The target is the head decoration protein.

Target sequence: MIFSKTSVSGTVEILAADEFTAIPILVDETSAVKAGTPMTSAGKKIAATSFATAAGMLLYDVDPTVNPNGALLVQGVVDKKKAQAHSGVTLDTTFAVPGIILRDNIGVNE

Starting minibinder sequence: SALAALNFMAFEFLIRRGKQYVRENPNDPRSLDDIVDMLMEEFRRLYREGGGTVSEEDLEKVLENLRQPRKFIVAQIREVRRRHQ

Structure prediction before any mutation:
């Protein structure tokens, strides 16, 4: 068994592949929003019961009390486990942004 | 706003150019933080050469505010460098 010599903790990357498309967004919340949080195009967080209204997913952490400028992921492959673990949001099948693929099991064999 | 657009331009530049840089320079021993700092200076230069009109004070503020995405930017570049080693 070989361990990688690089063990990185604290990464905020939620993507499973390096290709992505994002658009600018102003986060319209009163406190920090974590990467992986589904959001409307107006910069509002989406509760689990309303995922169908998502325009995308926040790409990096934004504290709007410091700087509300963020990036909304609209196209790309998301590591579902990383995004859920980082954001604290449980994504279900009602989250269906057409450009976003949620990869559930990386490295899973038949 | 002009500052929001500039923030996003700098964010996209750092990721795109950072990924390109490490692909083209796989043996560069510099840390990714040093590479990002170099690219922030490249962004400043290109912005002015391209006729950018935002004040120096506001440009500095935008570049300082990239600290929020900085970990994401570095992680994106690190993944590309890891794959090309």

All structures and binding effects described here come from computational prediction, and none was measured.

The first design changed the binder's Phe72 to Leu and was predicted to bind much worse than the starting sequence. From helix 3, the phenylalanine had rested against target Phe20, Leu59 and Tyr60. With leucine, the binder could not be placed reliably on the target. Leucine is also hydrophobic, but it probably lacked the reach and flat face needed to cover this largely aromatic patch.

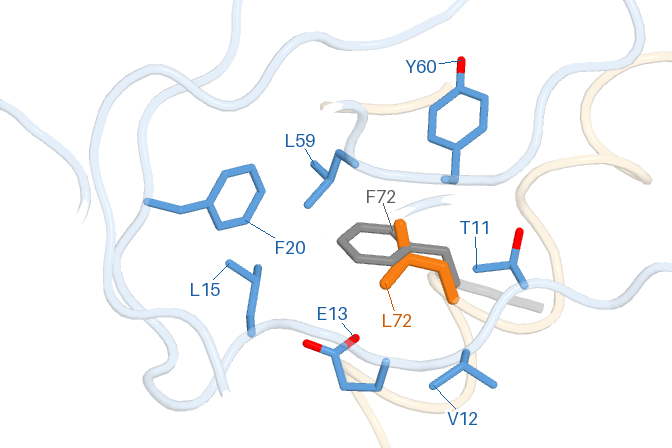
Binder Phe72 to Leu near target Phe20, Leu59 and Tyr60, with the old side chain gray, the new one orange and target residues blue. Only one of the repeated predictions is pictured each time, with dashes for its possible hydrogen bonds; some don't hold up in repeat predictions, and the text doesn't count them.

Changing Phe11 to Pro in binder helix 1 also gave a much poorer predicted binder. Phe11 had lain against target Leu59, Tyr60 and Ala71, and no dependable arrangement of the complex emerged without it. Proline removes most of that nonpolar surface and may also have disturbed the helix.

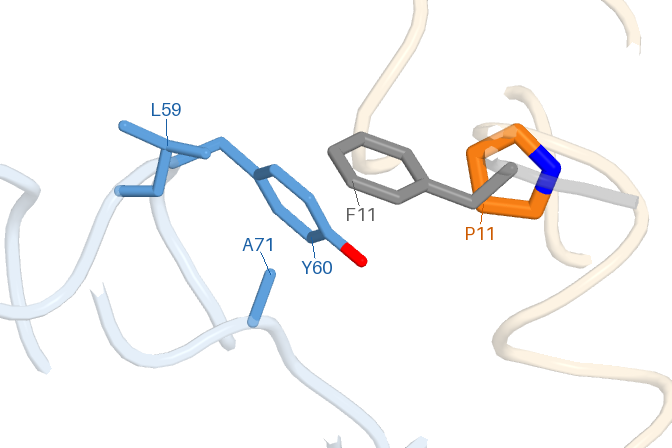
Binder Phe11 to Pro, with target Leu59, Tyr60 and Ala71.

With binder Phe72 changed to His, predicted affinity was far lower than at the start, and the binding mode was uncertain. Histidine keeps a flat ring, but a smaller and more polar one, which probably made it a poor partner for target Phe20, Leu59 and Tyr60.

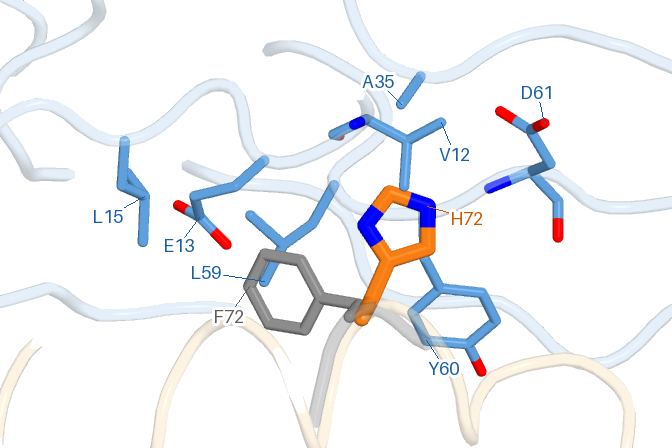
Binder Phe72 to His, with target residues including Leu15, Leu59 and Tyr60.

Substituting binder Phe11 to Asn lowered predicted affinity sharply, again leaving the complex ill defined. A short polar amide is unlikely to replace a phenyl ring against target Leu59, Tyr60 and Ala71. Since asparagine keeps an ordinary backbone, the loss of the ring may have mattered in the proline design too.

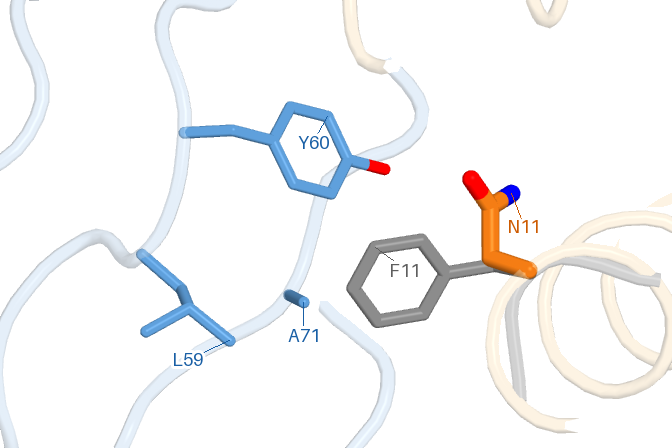
Binder Phe11 to Asn, overlaid on the earlier design's pose beside target Leu59, Tyr60 and Ala71.

The next design, binder Gln68 to Glu in helix 3, was predicted to bind worse. Glutamine had hydrogen bonded to the backbone of target Asp63 and Asn67, whereas glutamate only grazed target Asp61. The two side chains are similar in shape, but glutamate cannot donate hydrogen bonds, and its negative charge was probably unwelcome near the aspartates of this loop.

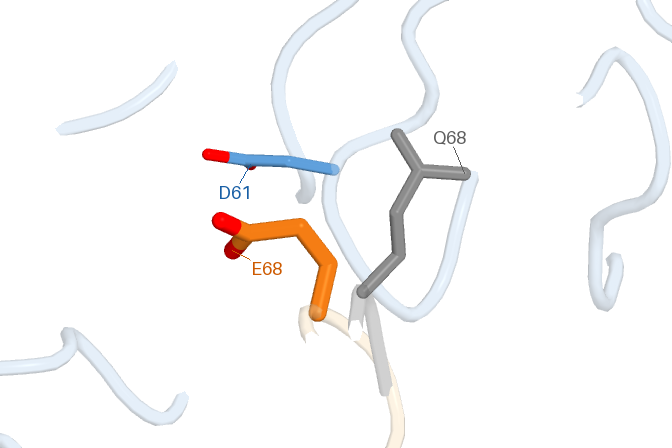
Binder Gln68 to Glu near target Asp61, with the old binder overlaid on the new pose.

Combining Phe8 to Met with Pro69 to Glu made the binder's predicted affinity much lower. Phe8, in helix 1, had covered the target strand at Ala22, Ile23 and Pro24, along with Ala71, while Pro69 in helix 3 had sat against target Tyr60. The variant had no reliable placement. Either the flexible methionine or the charged glutamate could have been responsible.

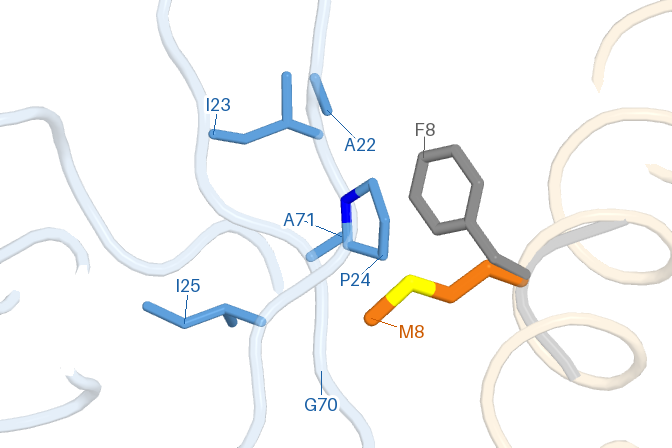
Binder Phe8 to Met, overlaid on the earlier design's pose beside target Ala22, Ile23, Pro24 and Ala71.

Binder Phe8 to Tyr yielded a poorer predicted binder than the starting design. The ring still met target Ala22, Ile23, Pro24 and Ala71, and the residue gained a hydrogen bond to the backbone of Ala22. These contacts do not explain the decline, though the cost of taking the hydroxyl out of water may have exceeded what the bond returned.

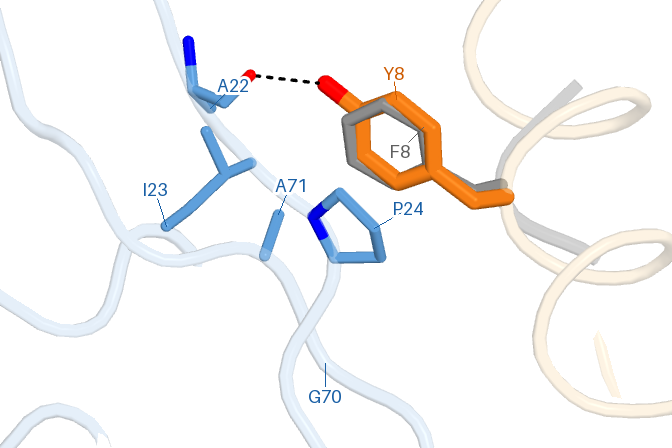
Binder Phe8 to Tyr, with target Ala22, Ile23, Pro24 and Ala71.

When binder Phe8 was changed to Ile, the design was predicted to bind far worse, and its position on the target became uncertain. Isoleucine is short and branches close to the backbone, so it probably could not span the surface from target Ala22 to Pro24 as either aromatic ring had.

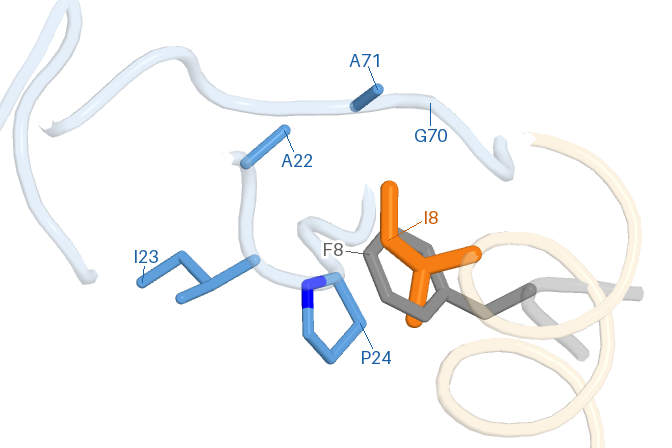
Binder Phe8 to Ile, with target Ala22, Ile23, Pro24 and Ala71.

Predicted affinity also fell steeply for binder Phe72 to Lys, which produced no trustworthy complex. Lysine would bring a charge and a thin, flexible chain to the patch formed by target Phe20, Leu59 and Tyr60. Together with leucine and histidine, it suggested that this site needed a side chain both broad and nonpolar.

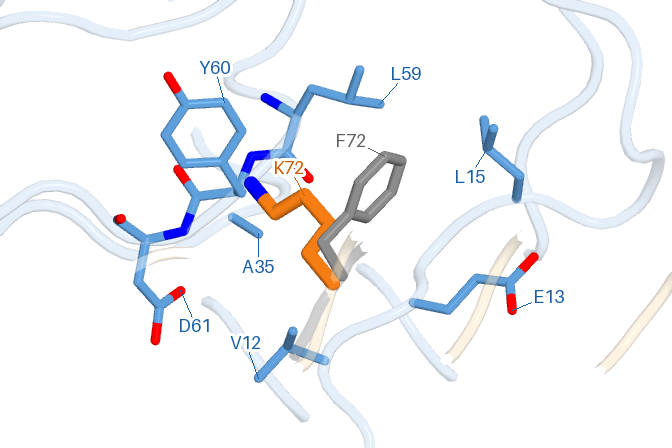
Binder Phe72 to Lys, overlaid on the earlier design's pose near target Leu15, Leu59 and Tyr60.

The design carrying binder Phe11 to Tyr was a much poorer predicted binder, so the starting sequence remained the best design so far. Adding just a hydroxyl left the binding mode unresolved. The ring's site against target Leu59, Tyr60 and Ala71 may have offered neither room nor a partner for a polar tip.

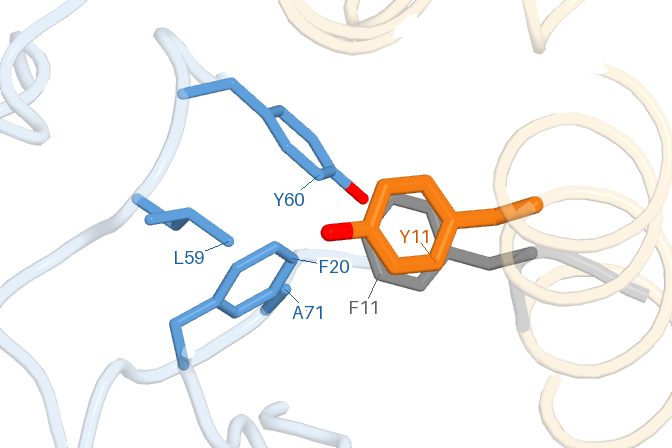
Binder Phe11 to Tyr, with target Phe20, Leu59, Tyr60 and Ala71.

Binder Lys71 to Pro, in helix 3, was predicted to bind better and became the best design so far. Lysine had only brushed target Val12, and proline made similarly faint contact with target Thr11, so the contacts say little about the gain. Proline may have stiffened the backbone just before binder Phe72.

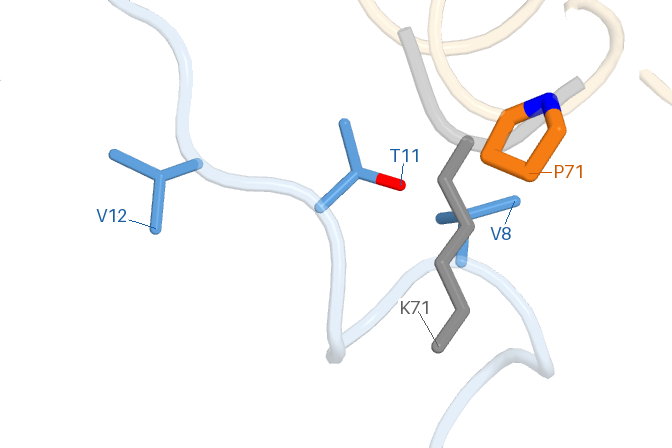
Binder Lys71 to Pro, with target Val8, Thr11 and Val12.

Adding Ala4 to Met and Ala75 to Arg to that binder raised predicted affinity further, and both substitutions were carried forward. In helix 1, Ala4 had scarcely reached target Leu26 and Asn69, while methionine lay along the strand at Pro24, Ile25 and Leu26. In helix 3, Ala75 had just skimmed target Glu13, while arginine settled against Thr11 and Glu13. A longer hydrophobic chain suits the strand and a positive one suits the glutamate, but their separate contributions were not tested.

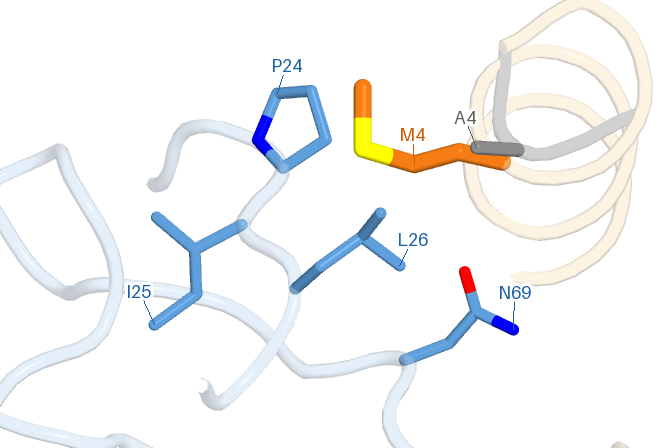
Binder Ala4 to Met, with target Pro24, Ile25, Leu26 and Asn69.

A design with binder Phe8 to Thr and Gln68 to Trp had far lower predicted affinity than the best design so far, and it could not be positioned with confidence. Threonine offers little to cover target Ala22, Ile23, Pro24 and Ala71. Bulky tryptophan replaced a glutamine that had touched target Val62 and hydrogen bonded to the backbone of Asp63 and Asn67. Either substitution, or both, could account for the loss.

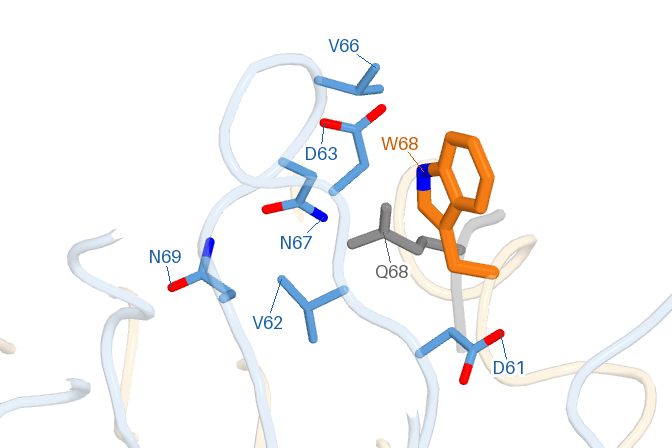
Binder Gln68 to Trp, with target residues including Val62, Asp63 and Asn67.

Pairing Phe11 to Tyr with Phe72 to Met likewise gave a much poorer predicted binder with no settled binding mode. In the best design so far, binder Phe11 met target Tyr60 and Ala71, and binder Phe72 met target Leu15, Phe20, Leu59 and Tyr60. Tyr11 alone had already caused a large predicted loss in the starting sequence, so this design revealed little about methionine at position 72.

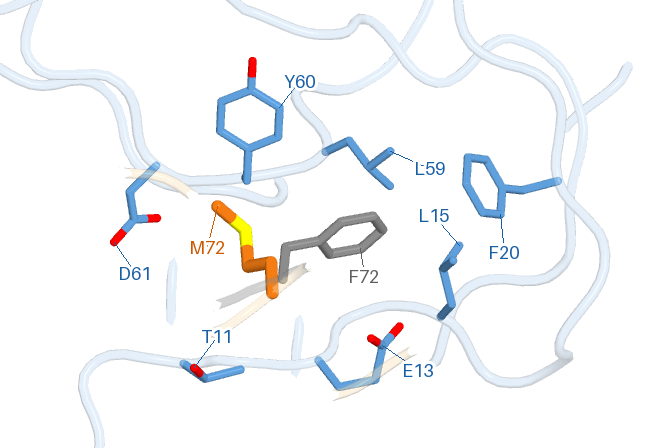
Binder Phe72 to Met, overlaid on the earlier design's pose beside target Leu15, Phe20, Leu59 and Tyr60.

Changing binder Glu79 to Lys produced a better predicted binder, which became the best design so far. The glutamate, in helix 3, had made no consistent contact with the target. Lysine lay against target Glu13 and formed a salt bridge with it. Reversing the charge probably helped because this edge of the target, with Glu13 and Asp18, is acidic.

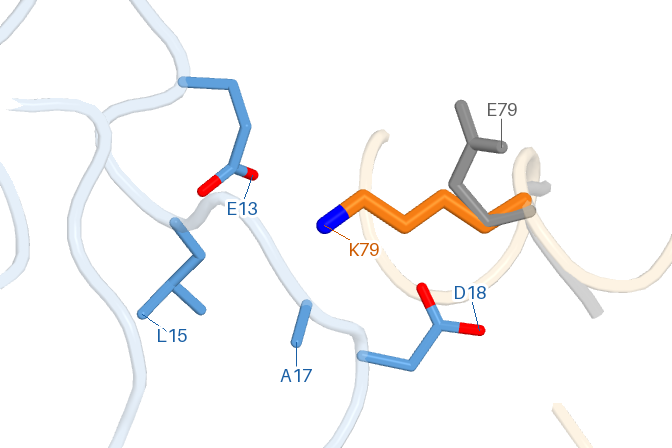
Binder Glu79 to Lys, with target Glu13, Leu15, Ala17 and Asp18.

With Pro69 changed to Ile, that binder was predicted to bind much worse. Isoleucine still touched target Tyr60, but the binder shifted. Its Lys79 gained contact with target Asp18, while its Asn65 lost a backbone hydrogen bond to target Asn67, and its Gln68 lost both the contact with target Val62 and the hydrogen bond to the Asp63 backbone. Proline's compact, rigid ring had probably kept this stretch aligned with the target loop.

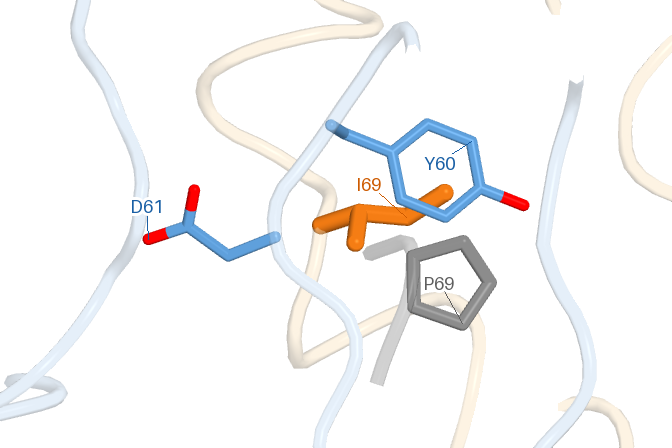
Binder Pro69 to Ile, with target Tyr60 and Asp61.

The best design overall carried Ala4 to Met, Lys71 to Pro, Ala75 to Arg and Glu79 to Lys. It was predicted to bind far better than the starting sequence, with a confidently modelled interface.

Final sequence: SALMALNFMAFEFLIRRGKQYVRENPNDPRSLDDIVDMLMEEFRRLYREGGGTVSEEDLEKVLENLRQPRPFIVRQIRKVRRRHQ

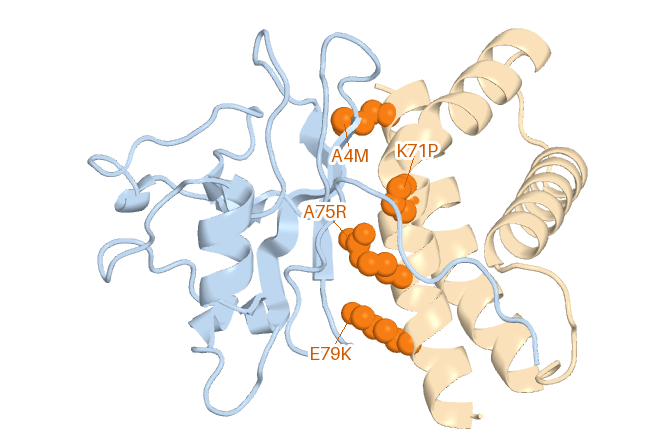
The final complex, with the target pale blue, the binder pale orange and the side chains that differ from the start shown as orange spheres.

The predictions favor a hydrophobic center built from three binder phenylalanines: Phe8 on target Ala22 to Pro24, Phe11 on target Tyr60 and Ala71, and Phe72 on target Leu15, Phe20, Leu59 and Tyr60. Beside them, they favor a hydrogen bond donor, Gln68, facing the target backbone at Asp63 and Asn67, and a rigid Pro69 against target Tyr60. Pro71 was also preferred, for less clear reasons.

At the edges, the predictions favor longer side chains matched to the local surface. Binder Met4 covered target Pro24 to Leu26, though it was tested only together with Arg75. Binder Arg75 and Lys79 formed salt bridges with target Glu13, and the unchanged Arg83 formed one with target Asp18. The predictions argue against smaller, polar or charged replacements for the phenylalanines, tyrosine at binder positions 8 and 11, isoleucine at 69, and a negative charge at 68 or 79, where the binder faces acidic target loops.